The starting design is a nanobody set against an IPT/TIG domain-containing protein from a Planctomycetota bacterium.

Target: MMARAGIGGISVEPNPAAEGGTVTVTGPPDSHVYVGHGGKTTRVKLGRDGKAKVAVPGKGGQEFTVTDGNFPKPKSVVVEIVATGRAPRIKLRGAI

Starting nanobody: QVQLVESGGGLVQAGGSLRLSCAASGFTITPIFTHWYRQAPGKEREWVAAIFSNGSLIHYADSVKGRFTISRDNAKNTVYLQMNSLKPEDTAVYYCNVEAYTRYTPEEDYWGQGTQVTVSS

Here is the predicted structure of the unmutated complex.
């Protein structure tokens, strides 16, 4: 089945993602997305199939963001990174 | 929980400058974008500018390009809007808005209370 992101949407799998691994970003064919981690942002082109493989930036316990950068209402996905060889963990942020 | 507090508004003569601040407080959030919006009396709210969480991916409404600069100081959890060459039509309440992820609401908008900017001719 050919996956196509919904209207104005993008998706990233797997999420959570393994440190040192890759994720597949899916979105509009031939479009671009931006991968943000730390102080760096990388522009990534999606293929004709609407997909690109992206190396996981950073270490387990951190996260990164993929956004289409379509202002004023960008669509974004936050991807949590887990340590290699471990079951994915869900981190609770900002809750008390 | 996140609180957003705008400051730096005031009365200024046309051609003058103001710097607005949007300070975030509370527990850790994962901001994606911070936006500035404005609303003049009797008008609909207008988007002004946005900045990505790491300080990159900056975009402006056409009406403010070249006059306004959005920036971010992550050490202070604060986003700024430097407003130069102000015009009477910039008069509005300015709001900051943060798109963020939380465990309870994966996509959620947070809004400040607003700060008044009045530009006299």
């Amino acid at each position: 089945m050919m996956a196509r992101a919904g209207i104005g949407g993008i998706s990233v799998e797997p999420n959570p993602a393994a440190e040192g691994g890759t994720v597949t970003v899916t979105g509009p064919p031939d479009s671009h997305v931006y991968v943000g981690h730390g102080g760096k942002t990388t522009r990534v082109k999606l293929g004709r199939d609407g997909k690109a493989k992206v190396a996981v930036p950073g270490k387990g316990g951190q996260e990164f963001t993929v956004t289409d950068g379509n202002f004023p209402k960008p669509k974004s996905v936050v991807v949590e990174i887990v340590a290699t060889g471990r079951a994915p963990r869900i981190k609770l942020r900002g809750a008390i | 929980q996140v609180q957003l507090v705008e400051s730096g508004g005031g009365l200024v003569q046309a051609g003058g400058s103001l710097r607005l601040s949007c300070a975030a407080s509370g527990f850790t959030i994962t901001p994606i974008f911070t936006h500035w919006y404005r609303q003049a009396p009797g008008k609909e709210r207008e988007w002004v500018a946005a900045i990505f969480s790491n300080g990159s991916l900056i975009h402006y409404a056409d009406s403010v390009k070249g006059r306004f600069t959005i920036s971010r100081d992550n050490a202070k959890n604060t986003v700024y809007l430097q407003m130069n060459s102000l015009k009477p039509e910039d008069t509005a309440v300015y709001y900051c808005n943060v798109e963020a992820y939380t465990r309870y609401t994966p996509e959620e908008d947070y809004w400040g209370q607003g700060t008044q900017v009045t530009v006299s001719s």

With residues numbered sequentially, not by an antibody scheme, the nanobody covers several target strands and their neighboring loops. Its Phe33, His35, Trp47, Ala50 and His59 gather around the target loop bearing Phe71, Pro72 and Pro74. In CDR2, Phe52 and Leu57 lie against the strands, while Asn54 and Ser56 hydrogen-bond to the target's Thr41. Ile32 of CDR1 and Tyr101 of CDR3 meet the target's Val78.

Every structure and effect here is computed, and none comes from a binding measurement. Each variant is compared with the baseline, the best design so far.

## Glutamate at 101

The binder's Tyr101 rests against the target's Val78. What happens when Y101E trades its ring for an acid?

Predicted binding is greatly reduced, and no reliable pose emerges. A negative charge may be unwelcome beside hydrophobic Val78 and the target's acidic Glu80.

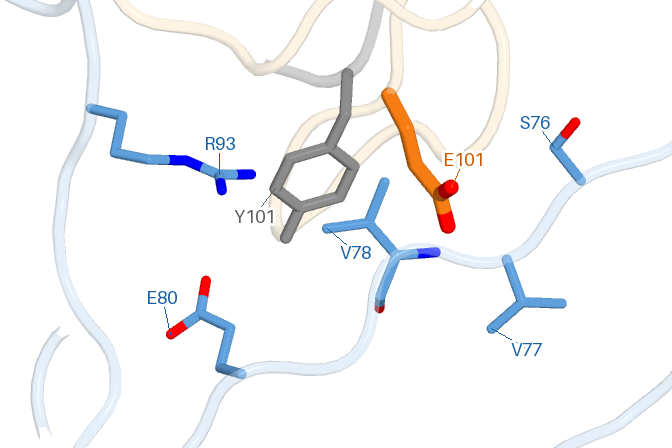
Y101E overlaid on the earlier pose near target Val78, Glu80 and Arg93, with the old side chain gray, the new one orange and target residues blue. Only one of the repeated predictions is pictured each time, with dashes for its possible hydrogen bonds; the text goes by what most predictions agree on, which may be fewer bonds.

## Alanine at 101

What if Y101A cuts the same tyrosine, Val78's neighbor, down to a methyl group?

Predicted binding is improved, and this variant becomes the baseline. Ala101 only grazes Val78, but the binder's Arg103 gains a salt bridge to the target's Glu80, and its Glu107 meets the target's Lys75. Removing the ring probably lets CDR3 settle differently.

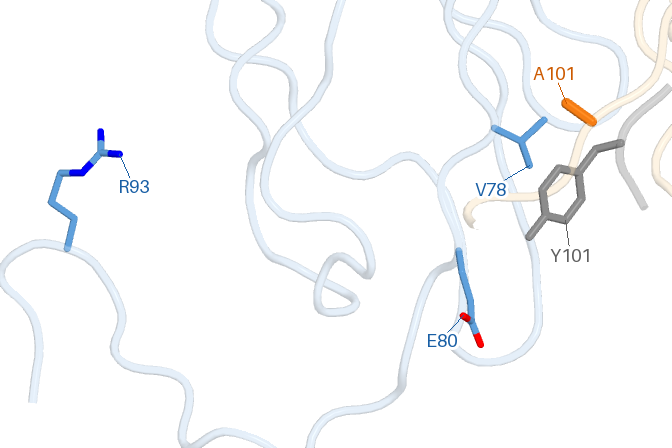
Y101A with target Val78, Glu80 and Arg93.

## Glutamate at 103

Besides pairing with Glu80, the binder's Arg103 touches the target's Asn15 and Pro16 and hydrogen-bonds to the Asn15 backbone. How does R103E, a charge reversal, fare?

It brings a large predicted loss, with no dependable pose. Glutamate cannot keep the salt bridge and would likely repel Glu80.

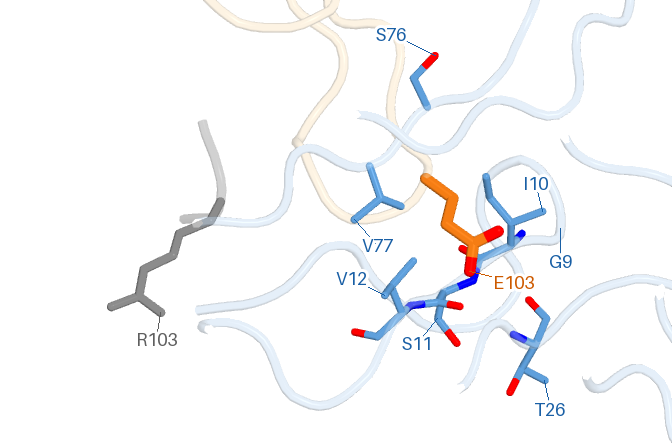
R103E overlaid on the earlier pose, with target Ile10, Ser11, Val12 and Ser76.

## Glutamine at 52

The binder's Phe52 lies over the target's Gly36 and Thr65. What does a polar replacement, F52Q, do?

Predicted binding is essentially unchanged, so phenylalanine stays. Gln52 hydrogen-bonds to the target's Thr41, which may offset the lost ring contacts.

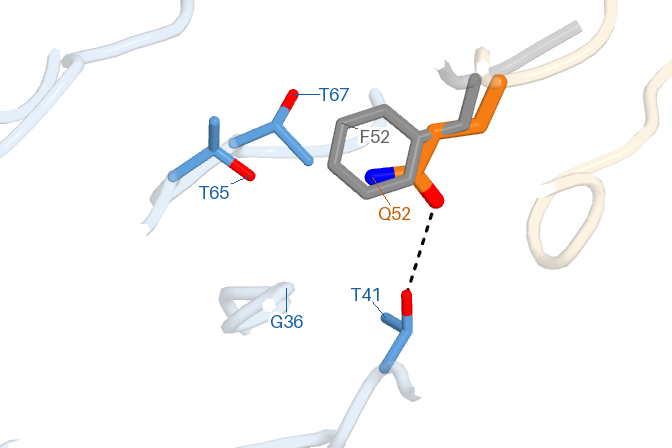
F52Q with target Gly36, Thr41, Thr65 and Thr67.

## Phenylalanine at 57

The binder's Leu57 sits against the target's Tyr34 and Thr41. How does the larger, aromatic side chain of L57F compare?

The variant is predicted to bind far worse and has no trustworthy pose. Both residues are hydrophobic, so size or shape is the likely problem.

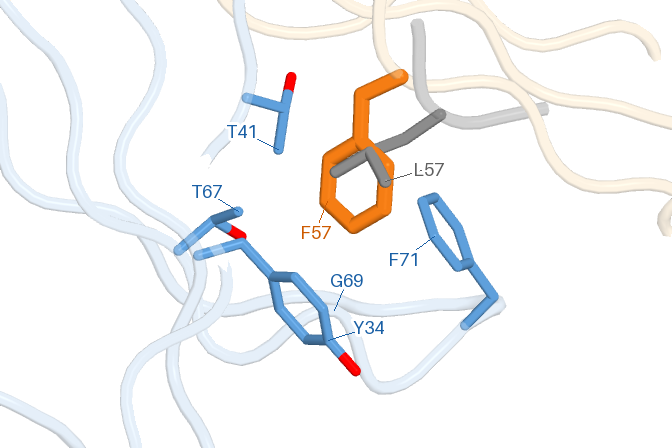
L57F with target Tyr34, Thr41, Thr67 and Phe71.

## Threonine at 32

The binder's Ile32 contacts the target's Ser76 and Val78. What follows from I32T, which is smaller and more polar but still branched?

The mutation is predicted to be harmless, though without a gain it is not kept. Thr32 touches the target's Thr65 and Ser76, while the binder's Thr30 picks up Val78. A compact, branched shape may be enough here.

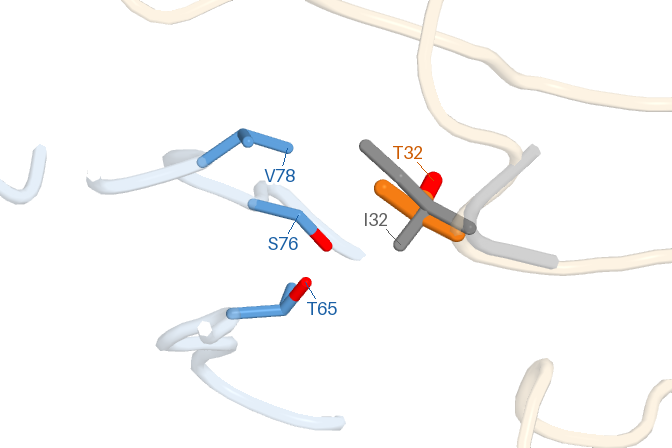
I32T with target Thr65, Ser76 and Val78.

## Methionine at 32

And what if I32M puts a longer, unbranched chain in place of the isoleucine at Ser76 and Val78?

Predicted binding is much weaker. Met32 contacts the target's Thr65 instead, and the binder's Phe52 loses both Gly36 and Thr65. The extra length seems to disturb the neighboring packing, so hydrophobicity alone does not suffice.

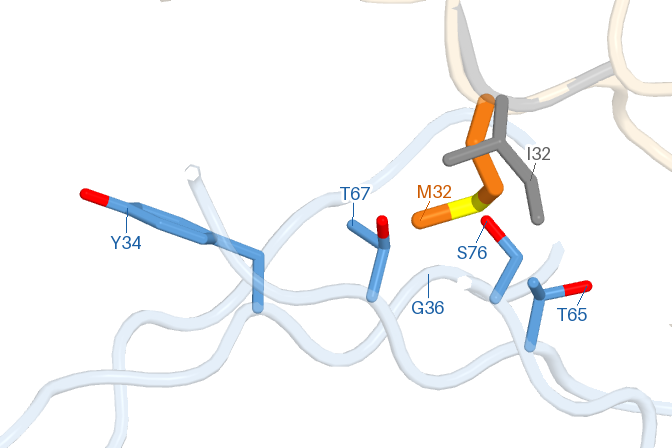
I32M with the old binder overlaid on the new pose, showing target Gly36, Thr65, Thr67 and Ser76.

## Arginine at 30

The binder's Thr30 hydrogen-bonds to the target's Glu63. What comes of offering that acid a positive charge with T30R?

Predicted binding stays about the same, and the baseline stands. Arg30 forms a salt bridge with Glu63 and touches Val78. Perhaps the cost of dehydrating the charges and restraining a flexible chain cancels the benefit.

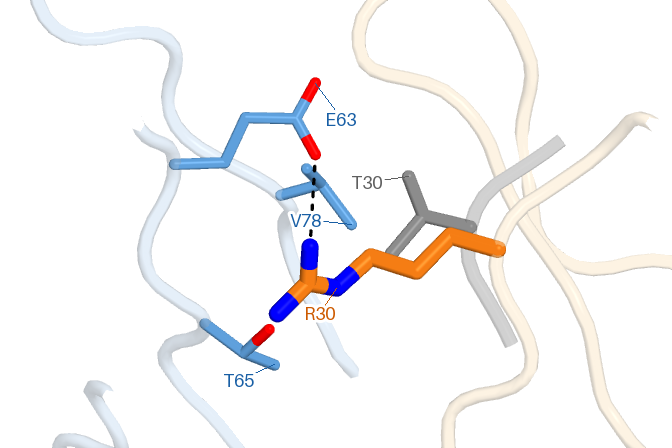
T30R with target Glu63, Thr65 and Val78.

## Asparagine at 102

The binder's Thr102 only brushes the target's Val78. What effect does T102N have?

This is a predicted gain, and it joins Y101A in the baseline. Asn102 makes only glancing contact with the target's Glu63 and Val78, too little to explain the result. A change in the preferred shape of CDR3 is one possibility.

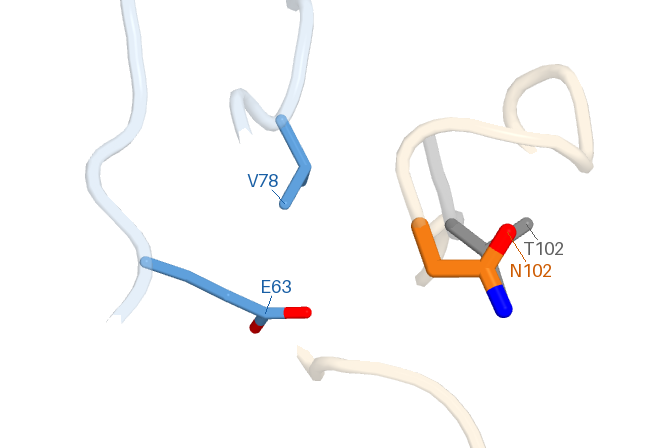
T102N with target Glu63 and Val78.

## Threonine at 58

The binder's Ile58 has no consistent contact with the target. How does the design respond to I58T?

The mutation is predicted to be harmful and is dropped. Thr58 makes no lasting contact either, but CDR2 rearranges: Leu57 loses the target's Thr41, Phe52 gains it, and Asn54 hydrogen-bonds to the target's Lys40 backbone. Isoleucine may help position its neighbors.

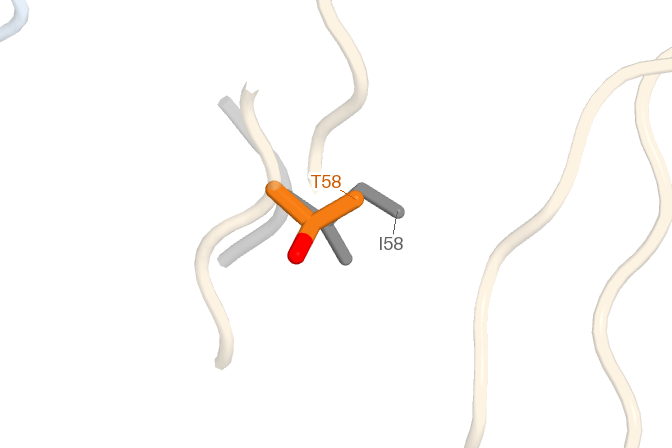
I58T, with no target residue close enough to be drawn.

## Arginine at 53

The binder's Ser53 also lacks a regular partner on the target. What does the long, positive side chain of S53R do?

Predicted binding is effectively unchanged, so serine remains. Arg53 forms a salt bridge with the target's Glu63 and a hydrogen bond to its Thr65. The binder's Thr30 also packs against Glu63, and Asn54 bonds to the target's Gly38 backbone. As at position 30, the new polar contacts may only repay the cost of displacing water.

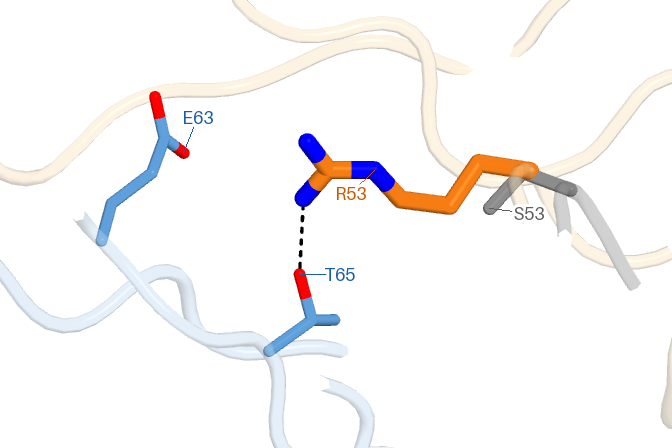
S53R with target Glu63 and Thr65.

## Tyrosine at 33

The binder's Phe33 nestles among the target's Thr67, Phe71 and Pro74. F33Y adds just a hydroxyl, so what changes?

The result is a large predicted loss. Tyr33 keeps those contacts and hydrogen-bonds to Thr67, and the binder's His35 gains Phe71. However, Leu57 loses the target's Thr41, and Glu107 loses the target's Lys75 and its bond to the Ser76 backbone. Accommodating the hydroxyl probably shifts the binder at the expense of distant contacts.

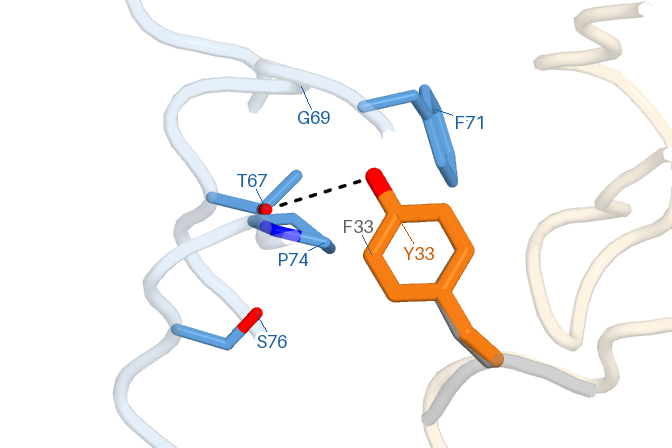
F33Y with target Thr67, Phe71, Pro74 and Ser76.

## Aspartate at 32

Back at the binder's Ile32, which meets the target's Ser76 and Val78, how does the short acid of I32D fare?

Predicted binding is sharply reduced, and no convincing pose is found. Since threonine is tolerated, the likely trouble is burying a charge beside Val78, perhaps along with losing the branch near the backbone.

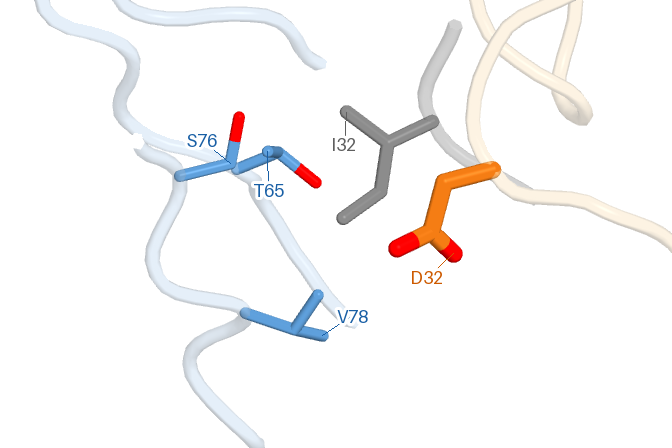
I32D with target Thr65, Ser76 and Val78.

## Glutamine at 57

What happens when L57Q gives the target's Tyr34 and Thr41 a polar amide in place of leucine?

This variant is predicted to bind much worse, with no reliable placement on the target. Taken with L57F, it suggests that the site needs both leucine's nonpolar surface and its shape.

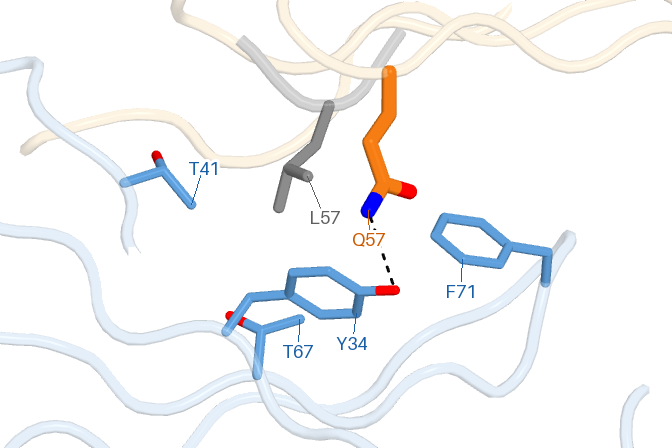
L57Q with target Tyr34, Thr41, Thr67 and Phe71.

## Aspartate at 54

The binder's Asn54 hydrogen-bonds to the target's Thr41. Does N54D, similar in shape but charged, behave any differently?

Predicted binding is weaker, so asparagine stays. Asp54 lies against the target's Gly39, and the Thr41 bond is gone. Aspartate's side chain cannot normally donate a hydrogen bond, which may account for the loss.

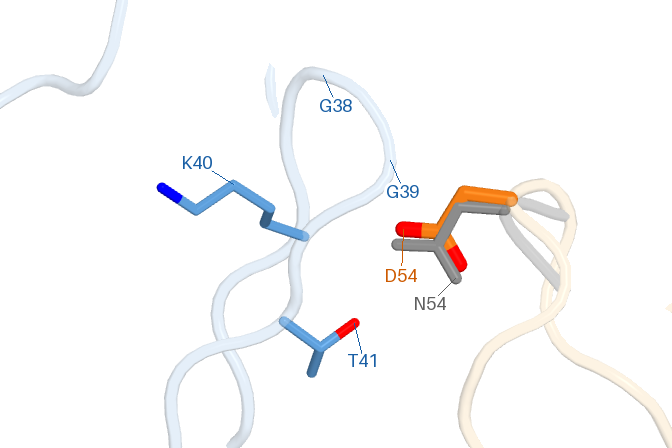
N54D with target Gly38, Gly39, Lys40 and Thr41.

## Glutamine at 99

The binder's Glu99 is only just in contact with the target's Pro74. What does swapping acid for amide with E99Q do?

The mutation is predicted to be helpful and enters the baseline. Gln99 packs against Pro74 and hydrogen-bonds to its backbone. Proline's backbone offers only a carbonyl acceptor, so the gain plausibly comes from supplying a donor where there was a negative charge.

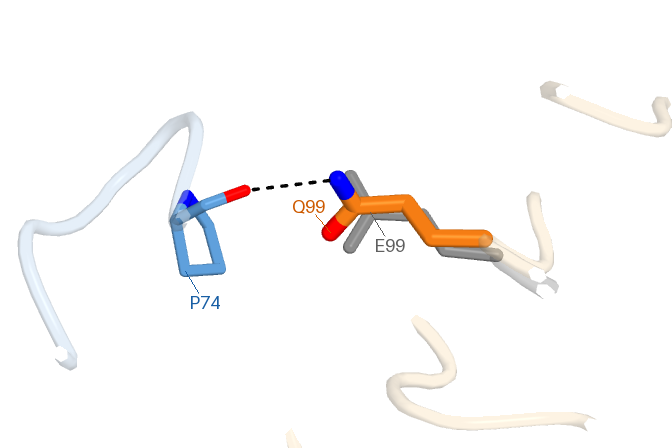
E99Q with target Pro74.

## What this target wants

The best design carries E99Q/Y101A/T102N, all in CDR3. It is predicted to bind far better than the start, with a confidently modelled interface.

Final nanobody: QVQLVESGGGLVQAGGSLRLSCAASGFTITPIFTHWYRQAPGKEREWVAAIFSNGSLIHYADSVKGRFTISRDNAKNTVYLQMNSLKPEDTAVYYCNVQAANRYTPEEDYWGQGTQVTVSS

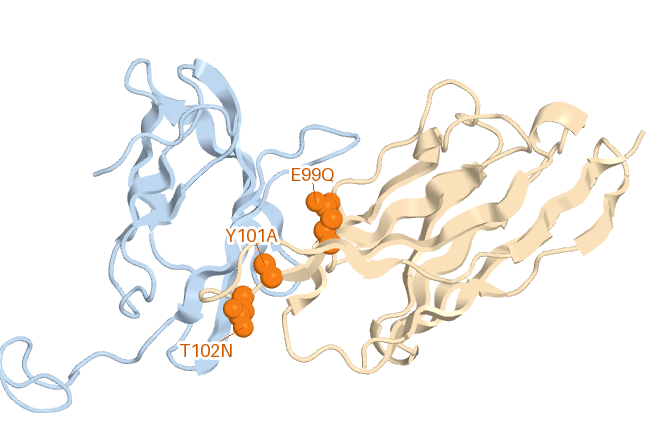
The final complex, with the target pale blue, the binder pale orange and side chains that differ from the start as orange spheres.

The predictions favor a closely fitted, largely nonpolar center. The binder's Phe33 serves the target's Thr67, Phe71 and Pro74, supported by His35, Trp47, Ala50 and His59, which are untested here. Leucine suits position 57, against Tyr34 and Thr41, and a compact, branched, uncharged residue suits position 32, beside Ser76. Position 52 accepts phenylalanine or glutamine.

Around this center, they favor well-placed donors on the binder: Asn54 for the target's Thr41, Gln99 for its Pro74 backbone, and positively charged Arg103 for its Glu80. Alanine at 101 appears to help Arg103 and Glu107 reach the target, while Asn102 and Ile58 are preferred for reasons that may be indirect.

They disfavor acids at binder positions 32, 54, 99, 101 and 103, methionine at 32, tyrosine at 33, phenylalanine or glutamine at 57, and threonine at 58. Extra salt bridges to the target's Glu63 bring no predicted gain, so a new contact is best judged by what it costs the rest of the interface.